The starting design was a nanobody of 119 residues, and it sat with all three of its binding loops against a patch of helices, strands and loops on the Fic-like C-terminal domain-containing protein from Bacillota (Fic stands for filamentation induced by cAMP). The structures and binding effects were all computed rather than measured, so they may be mistaken.

The target sequence was: MGEDENNKGAINESVQKLLNVMGNESLPLIEIMRRLNLSHKPTFRKNYLLPALNLQLIEMTIPDKPNSRNQKYRKRT

The starting nanobody was: EVQLVESGGGLVQPGGSLRLSCAASGFSLKYYILSWVRQAPGKGLEWVSYILLGNSYTNYADSVKGRFTISRDNSKNTLYLQMNSLRAEDTASYYCARSEIGEEEPDVWGQGTLVTVSS

Backbone model:
Amino acid sequence: MGEDENNKGAINESVQKLLNVMGNESLPLIEIMRRLNLSHKPTFRKNYLLPALNLQLIEMTIPDKPNSRNQKYRKRT
Amino acid sequence: EVQLVESGGGLVQPGGSLRLSCAASGFSLKYYILSWVRQAPGKGLEWVSYILLGNSYTNYADSVKGRFTISRDNSKNTLYLQMNSLRAEDTASYYCARSEIGEEEPDVWGQGTLVTVSS
């Protein structure tokens, strides 16, 4: 019952770090991870990337093909 | 243990409606890209729609936009496809698929459910 509320606060901090390292660039997943000094993809997806997408603070550059090998991410303006 | 199971297919007349379900087990839907993909008889796979996370972050193939609606119910761990204004060209086996964001291919597929649109 309170688990989602507690995670929301931590997710906001992680998302802010993600936004900070991205600046105004379009970046592939691996480069965002590198800038965050993260090497574990599941942790990055769960705590950084997916929350940022879910909050609509970033977007995919190729939304029609979410699994594209050329996929990059950028801040929404 | 990780499974996707589609249901709800059947025979329907043109202009009719049908609701497909995709029940997930062994994982939570909220952490993955969920997709509907269809295969018409004798044809290749055609992406239909996807939904990402718990927000209304959805997209559709042009051929179904405005007629089909993807959704999910987290409490039932189930993905849905509401299909309205069905046409003969919508006849296909419909599959749900799970993808990890940042990976090129789905890693889990259902077995499919057949939808036949015929007079």

With residues numbered sequentially along each chain, not by an antibody scheme, I33 in the binder's CDR1 rested on target P66. In CDR2, binder Y50 lay against target M60 and P66 and hydrogen-bonded to the backbone of P63, while binder N59 bonded to target D64. Binder L53 leaned on target L50, N54 and the target's own L53.

In CDR3, binder S99 hydrogen-bonded to target N67, and binder I101 nestled among target R45, L49, L50 and Y73. Around it, the binder's glutamates formed salt bridges with the target: E100 with R45, E103 with K41 and R45, and E104 with R69.

The first mutant changed I to L at position 101, and the calculation strongly favored it. Both residues made a backbone hydrogen bond to target R45 and touched L49, but leucine traded the packing against R45, L50 and Y73 for contact with P66. Leucine branches farther from the backbone than isoleucine, and that shape probably suited the site better. This mutant became the template, meaning the best design so far, on which further replacements were made.

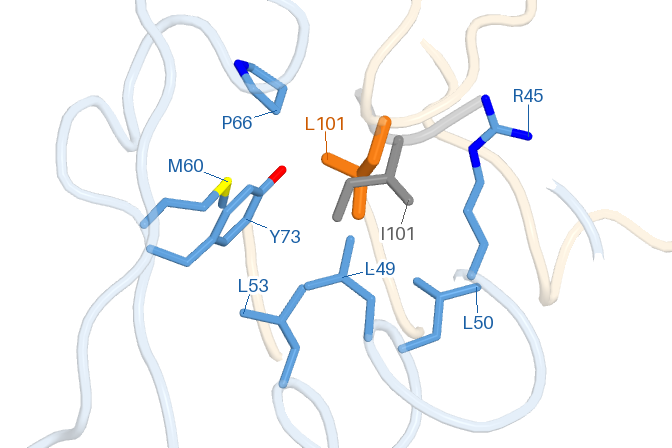
I to L at position 101, with the old side chain in gray, the new one in orange, and target residues including R45, L49 and P66 in blue. Here and below, any dashes link polar atoms that lie close in one sampled model; the discussion ignores those that don't recur across predictions.

With L to V at position 101, the modelled interaction got weaker. Valine kept the backbone bond to target R45 and the contact with L49, but touched L50 in place of P66. Like isoleucine, it branches close to the backbone, so reaching the proline may have been what set leucine apart. Leucine stayed.

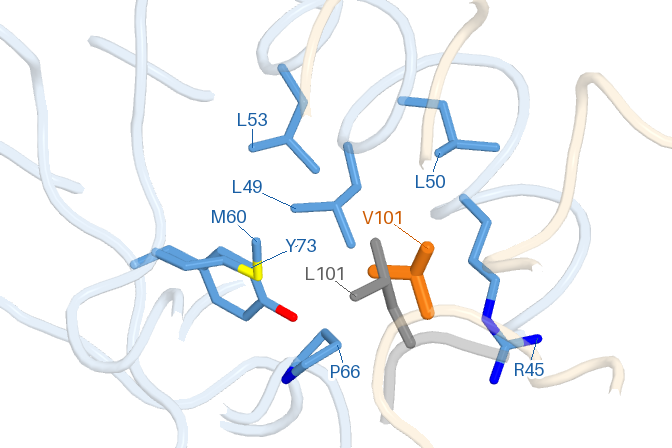
L to V at position 101, near target L49, L50 and P66.

Next came Y to M at position 50, which was computed to be unfavorable. Methionine still lay against target P66, but had no hydroxyl to bond with the backbone of P63. Backbone hydrogen bonds appeared elsewhere, from binder G102 to target P66 and from binder E103 and E104 to target N67, yet they apparently did not make up for the tyrosine.

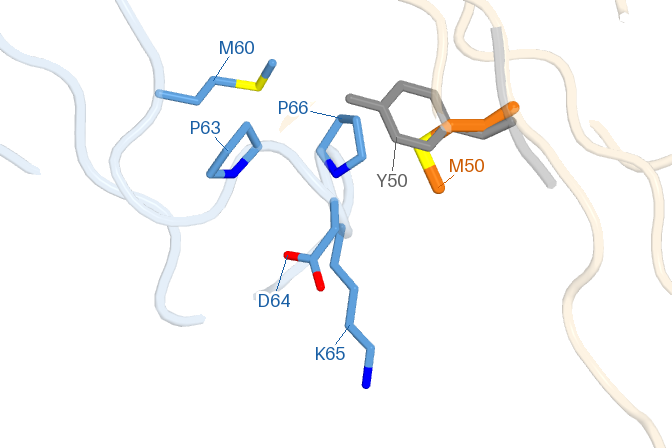
Y to M at position 50, beside target M60, P63 and P66.

A double mutant, N to G at position 59 and S to R at position 99, was heavily disfavored. In the template, binder N59 rested against target D64, and binder S99 just grazed target N67. The mutant could not be placed reliably on the target. Removing one side chain or crowding in a long, charged one could each have been responsible.

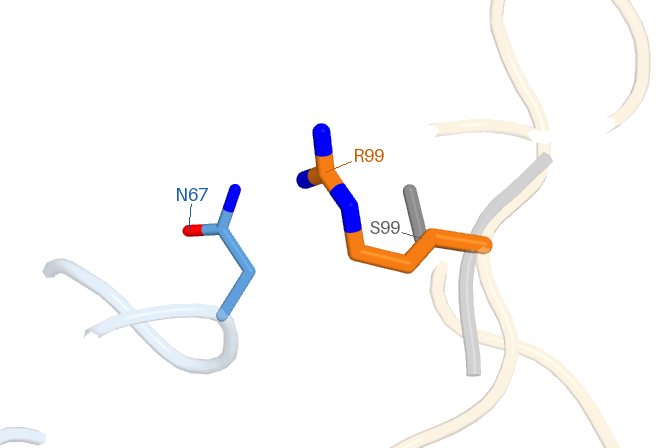
S to R at position 99, with target N67.

Pairing L to I at position 53 with Y to H at position 57 was expected to reduce affinity sharply. Binder Y57 had covered target L53 and M60 and hydrogen-bonded to the backbone of that leucine, whereas histidine only skimmed those residues. Isoleucine kept hold of target L50 and N54 but let go of target L53. Looser packing around that target leucine was a plausible cause, though the blame could not be divided between the replacements.

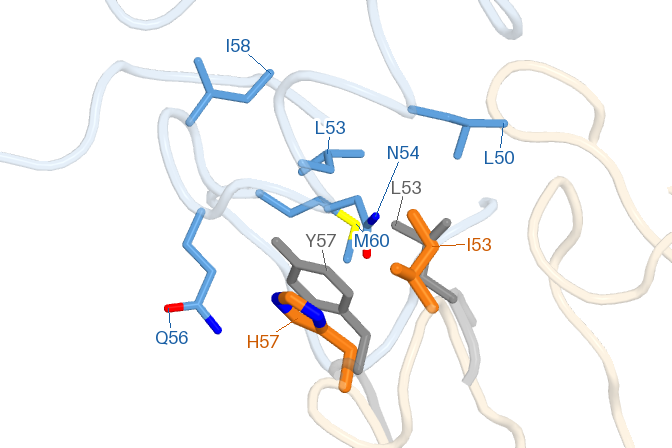
L to I at position 53 and Y to H at position 57, facing target L50, L53, N54 and M60.

Changing L to R at position 52 made the modelled interaction much weaker. The leucine had only brushed target L50, and the mutant had no dependable binding position, so the contacts explained little. Perhaps there was no room for a long, charged side chain.

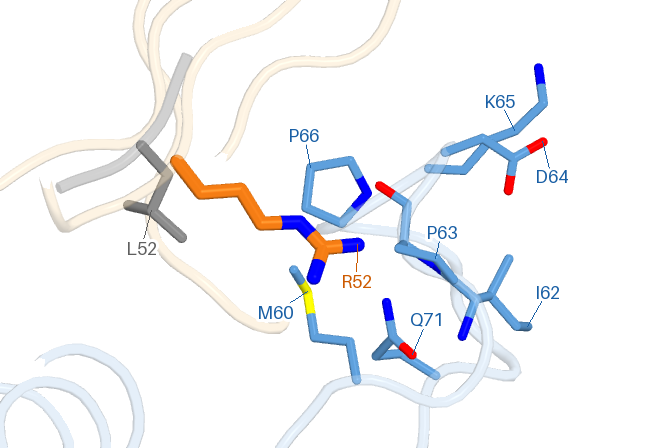
L to R at position 52, overlaid on the template's pose near target M60, P63, D64 and P66.

Back at position 50, Y to S was computed to be very unfavorable. Serine made no lasting contact, giving up both the bond to target P63 and the packing on P66, and binder Y57 also lost its bond to the backbone of target L53. Methionine had preserved the packing and cost less, which suggested that tyrosine's bulk and its hydroxyl both mattered.

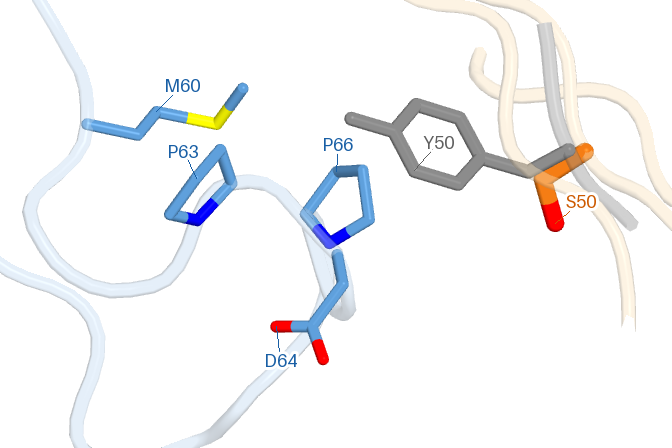
Y to S at position 50, alongside target M60, P63 and P66.

The replacement of L to H at position 53 was disfavored by the calculation. Histidine stayed against target N54 but left L50 and L53, as a more polar ring might on a greasy surface. Nearby, binder Y57 lost its bond to the target backbone, and binder N59 no longer packed against target D64. The template still differed from the start only at position 101.

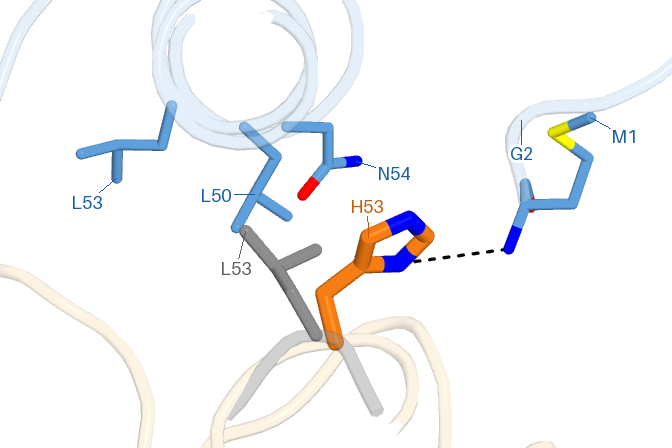
L to H at position 53, against target L50, L53 and N54.

Then Y to W at position 31 came together with N to G at position 55, and the pair was expected to enhance affinity. Tryptophan lay on target L50 just as tyrosine had, and neither residue at binder position 55 held a consistent contact. A broader ring might have covered the leucine better, or glycine might have eased a turn in CDR2, but the contacts did not settle the matter. Both replacements entered the template.

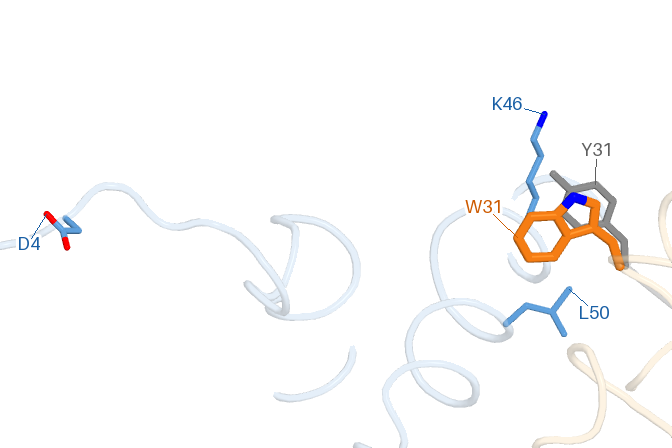
Y to W at position 31, near target D4, K46 and L50.

On that template, Y to K at position 57 was strongly disfavored. Tyrosine had supplied a ring against target L53 and M60, along with its hydrogen bond to the backbone there. No trustworthy arrangement emerged for the mutant, but a flexible, charged chain was presumably a poor substitute on that nonpolar patch.

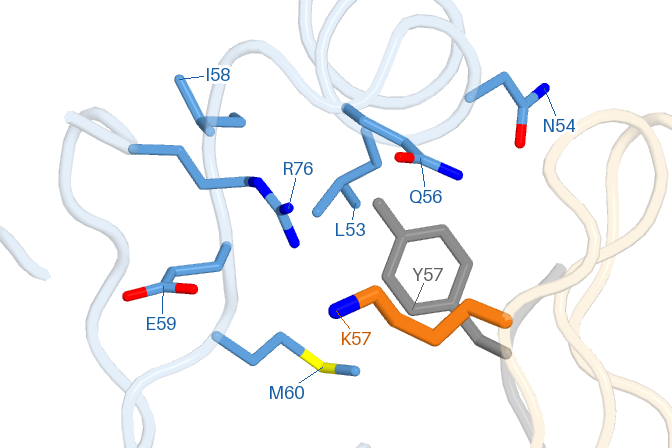
Y to K at position 57, by target L53, I58 and M60.

Combining G to Y at position 102 with E to D at position 104 greatly weakened the modelled interaction. The glycine had lightly touched target L29, K41 and Y73, and the glutamate had lain along target R69 in a salt bridge. The mutant's placement was uncertain. Tyrosine may have been too large for its spot, or aspartate too short for the bridge; neither was tested alone.

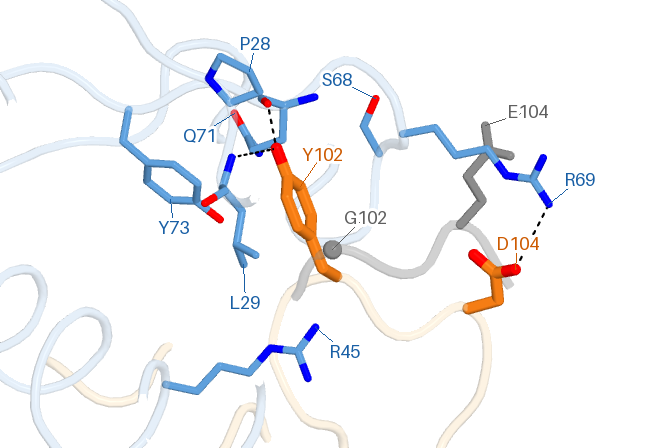
G to Y at position 102 and E to D at position 104, among target L29, R45, R69 and Y73.

Another pair, L to F at position 53 and E to T at position 100, was computed to be highly unfavorable. Binder L53 had fitted against target L50, L53 and N54, while binder E100 had paired with target R45 and bonded through its backbone to N67. The calculation found no convincing complex. Threonine could not offer the negative charge, and phenylalanine may have fitted the helix poorly, but their separate effects remained unknown.

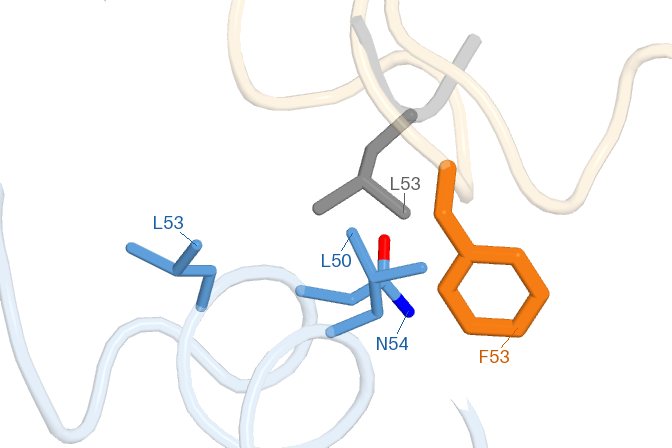
L to F at position 53, next to target L50, L53 and N54.

In CDR1, I to K at position 33 was expected to reduce affinity by a wide margin. Isoleucine had given target P66 a nonpolar surface to rest on, and with lysine the binder had no well-defined position. The cost of burying a charge beside the proline ring was one likely reason.

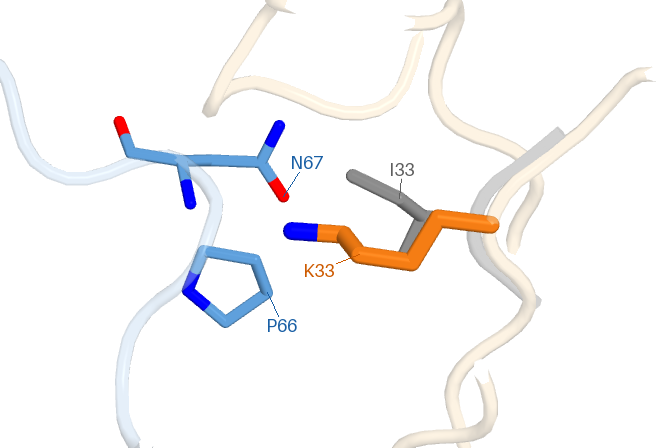
I to K at position 33, superimposed on the template's pose by target P66 and N67.

When I to Y at position 33 was joined by E to L at position 103, the modelled interaction became far weaker. Binder I33 had contacted target P66, and binder E103 had bridged target K41 and R45 while its backbone bonded to N67. Again the complex could not be modelled with confidence. The lost charge, the larger ring, or both could have accounted for it, and the template was unchanged.

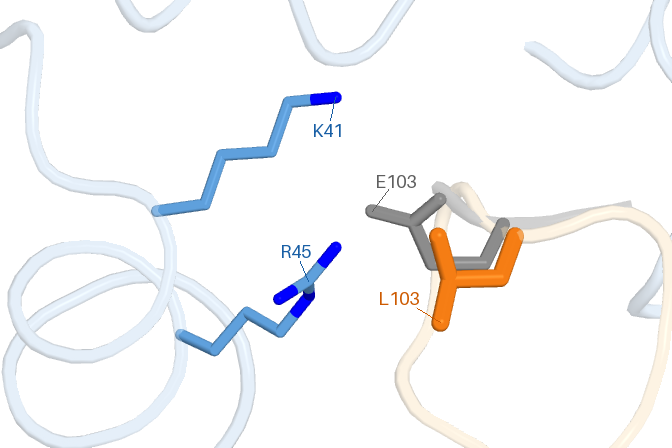
E to L at position 103, with target K41 and R45.

Over in CDR2, S to L at position 56 was computed to be favorable. Serine had hardly reached target N54, whereas leucine settled against N54 and Q56. Even polar side chains offer surface for packing, and the longer leucine seemed to take advantage of it. This replacement joined the template.

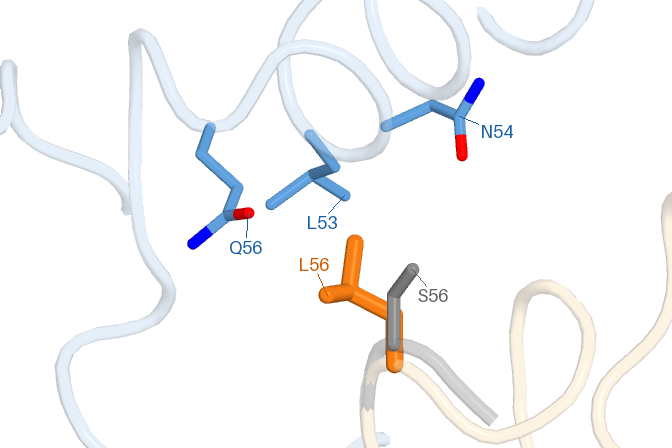
S to L at position 56, beside target L53, N54 and Q56.

Tried again in this new setting, L to V at position 101 was disfavored. Valine retained the backbone bond to target R45 but touched L50 instead of L49 and P66. Binder L53 also lost its contact with target L50, and binder E104 its salt bridge with target R69. As before, valine appeared to lack leucine's reach, and the template was kept.

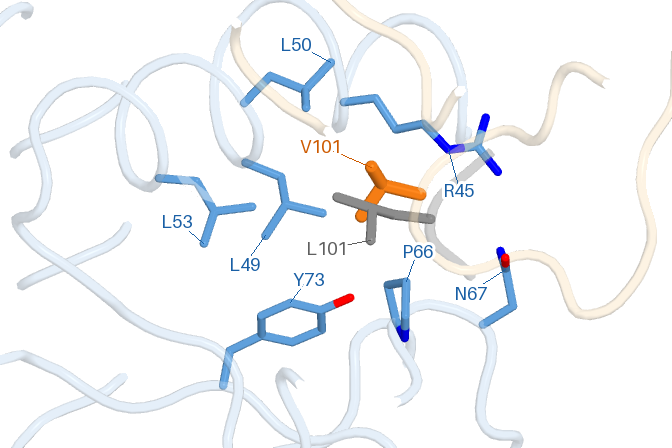
L to V at position 101, amid target R45, L49, L50 and P66.

The best design therefore carried Y to W at position 31, N to G at position 55, S to L at position 56 and I to L at position 101. The calculation favored it far above the starting nanobody, and its interface was predicted with confidence.

Its sequence was: EVQLVESGGGLVQPGGSLRLSCAASGFSLKWYILSWVRQAPGKGLEWVSYILLGGLYTNYADSVKGRFTISRDNSKNTLYLQMNSLRAEDTASYYCARSELGEEEPDVWGQGTLVTVSS

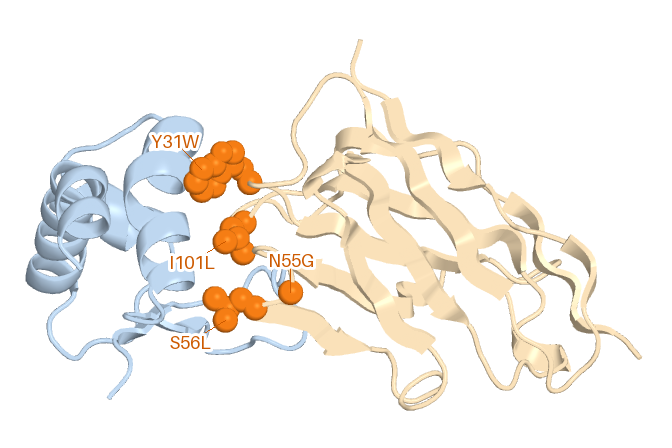
The whole final complex, with the target in pale blue, the binder in pale orange and the side chains that differ from the start as orange spheres.

So what did this target want from a binder? The predictions favored well-fitted nonpolar side chains around target P66: isoleucine at binder position 33, leucine at 101, and a tyrosine at 50 that also bonded to the target backbone. Along the target surface from L50 to M60, they favored leucines at binder positions 53 and 56 and another hydrogen-bonding tyrosine at 57. Tryptophan at 31 and glycine at 55 were supported only as a pair. The best model also kept binder N59 and S99 bonded to target D64 and N67, and glutamates at 100, 103 and 104 facing target K41, R45 and R69, although none of these binder residues was changed alone.

The predictions went against positive charges at binder positions 33, 52 and 57, against giving up the tyrosine at 50, against histidine at 53, and against side chains that branch close to the backbone at 101.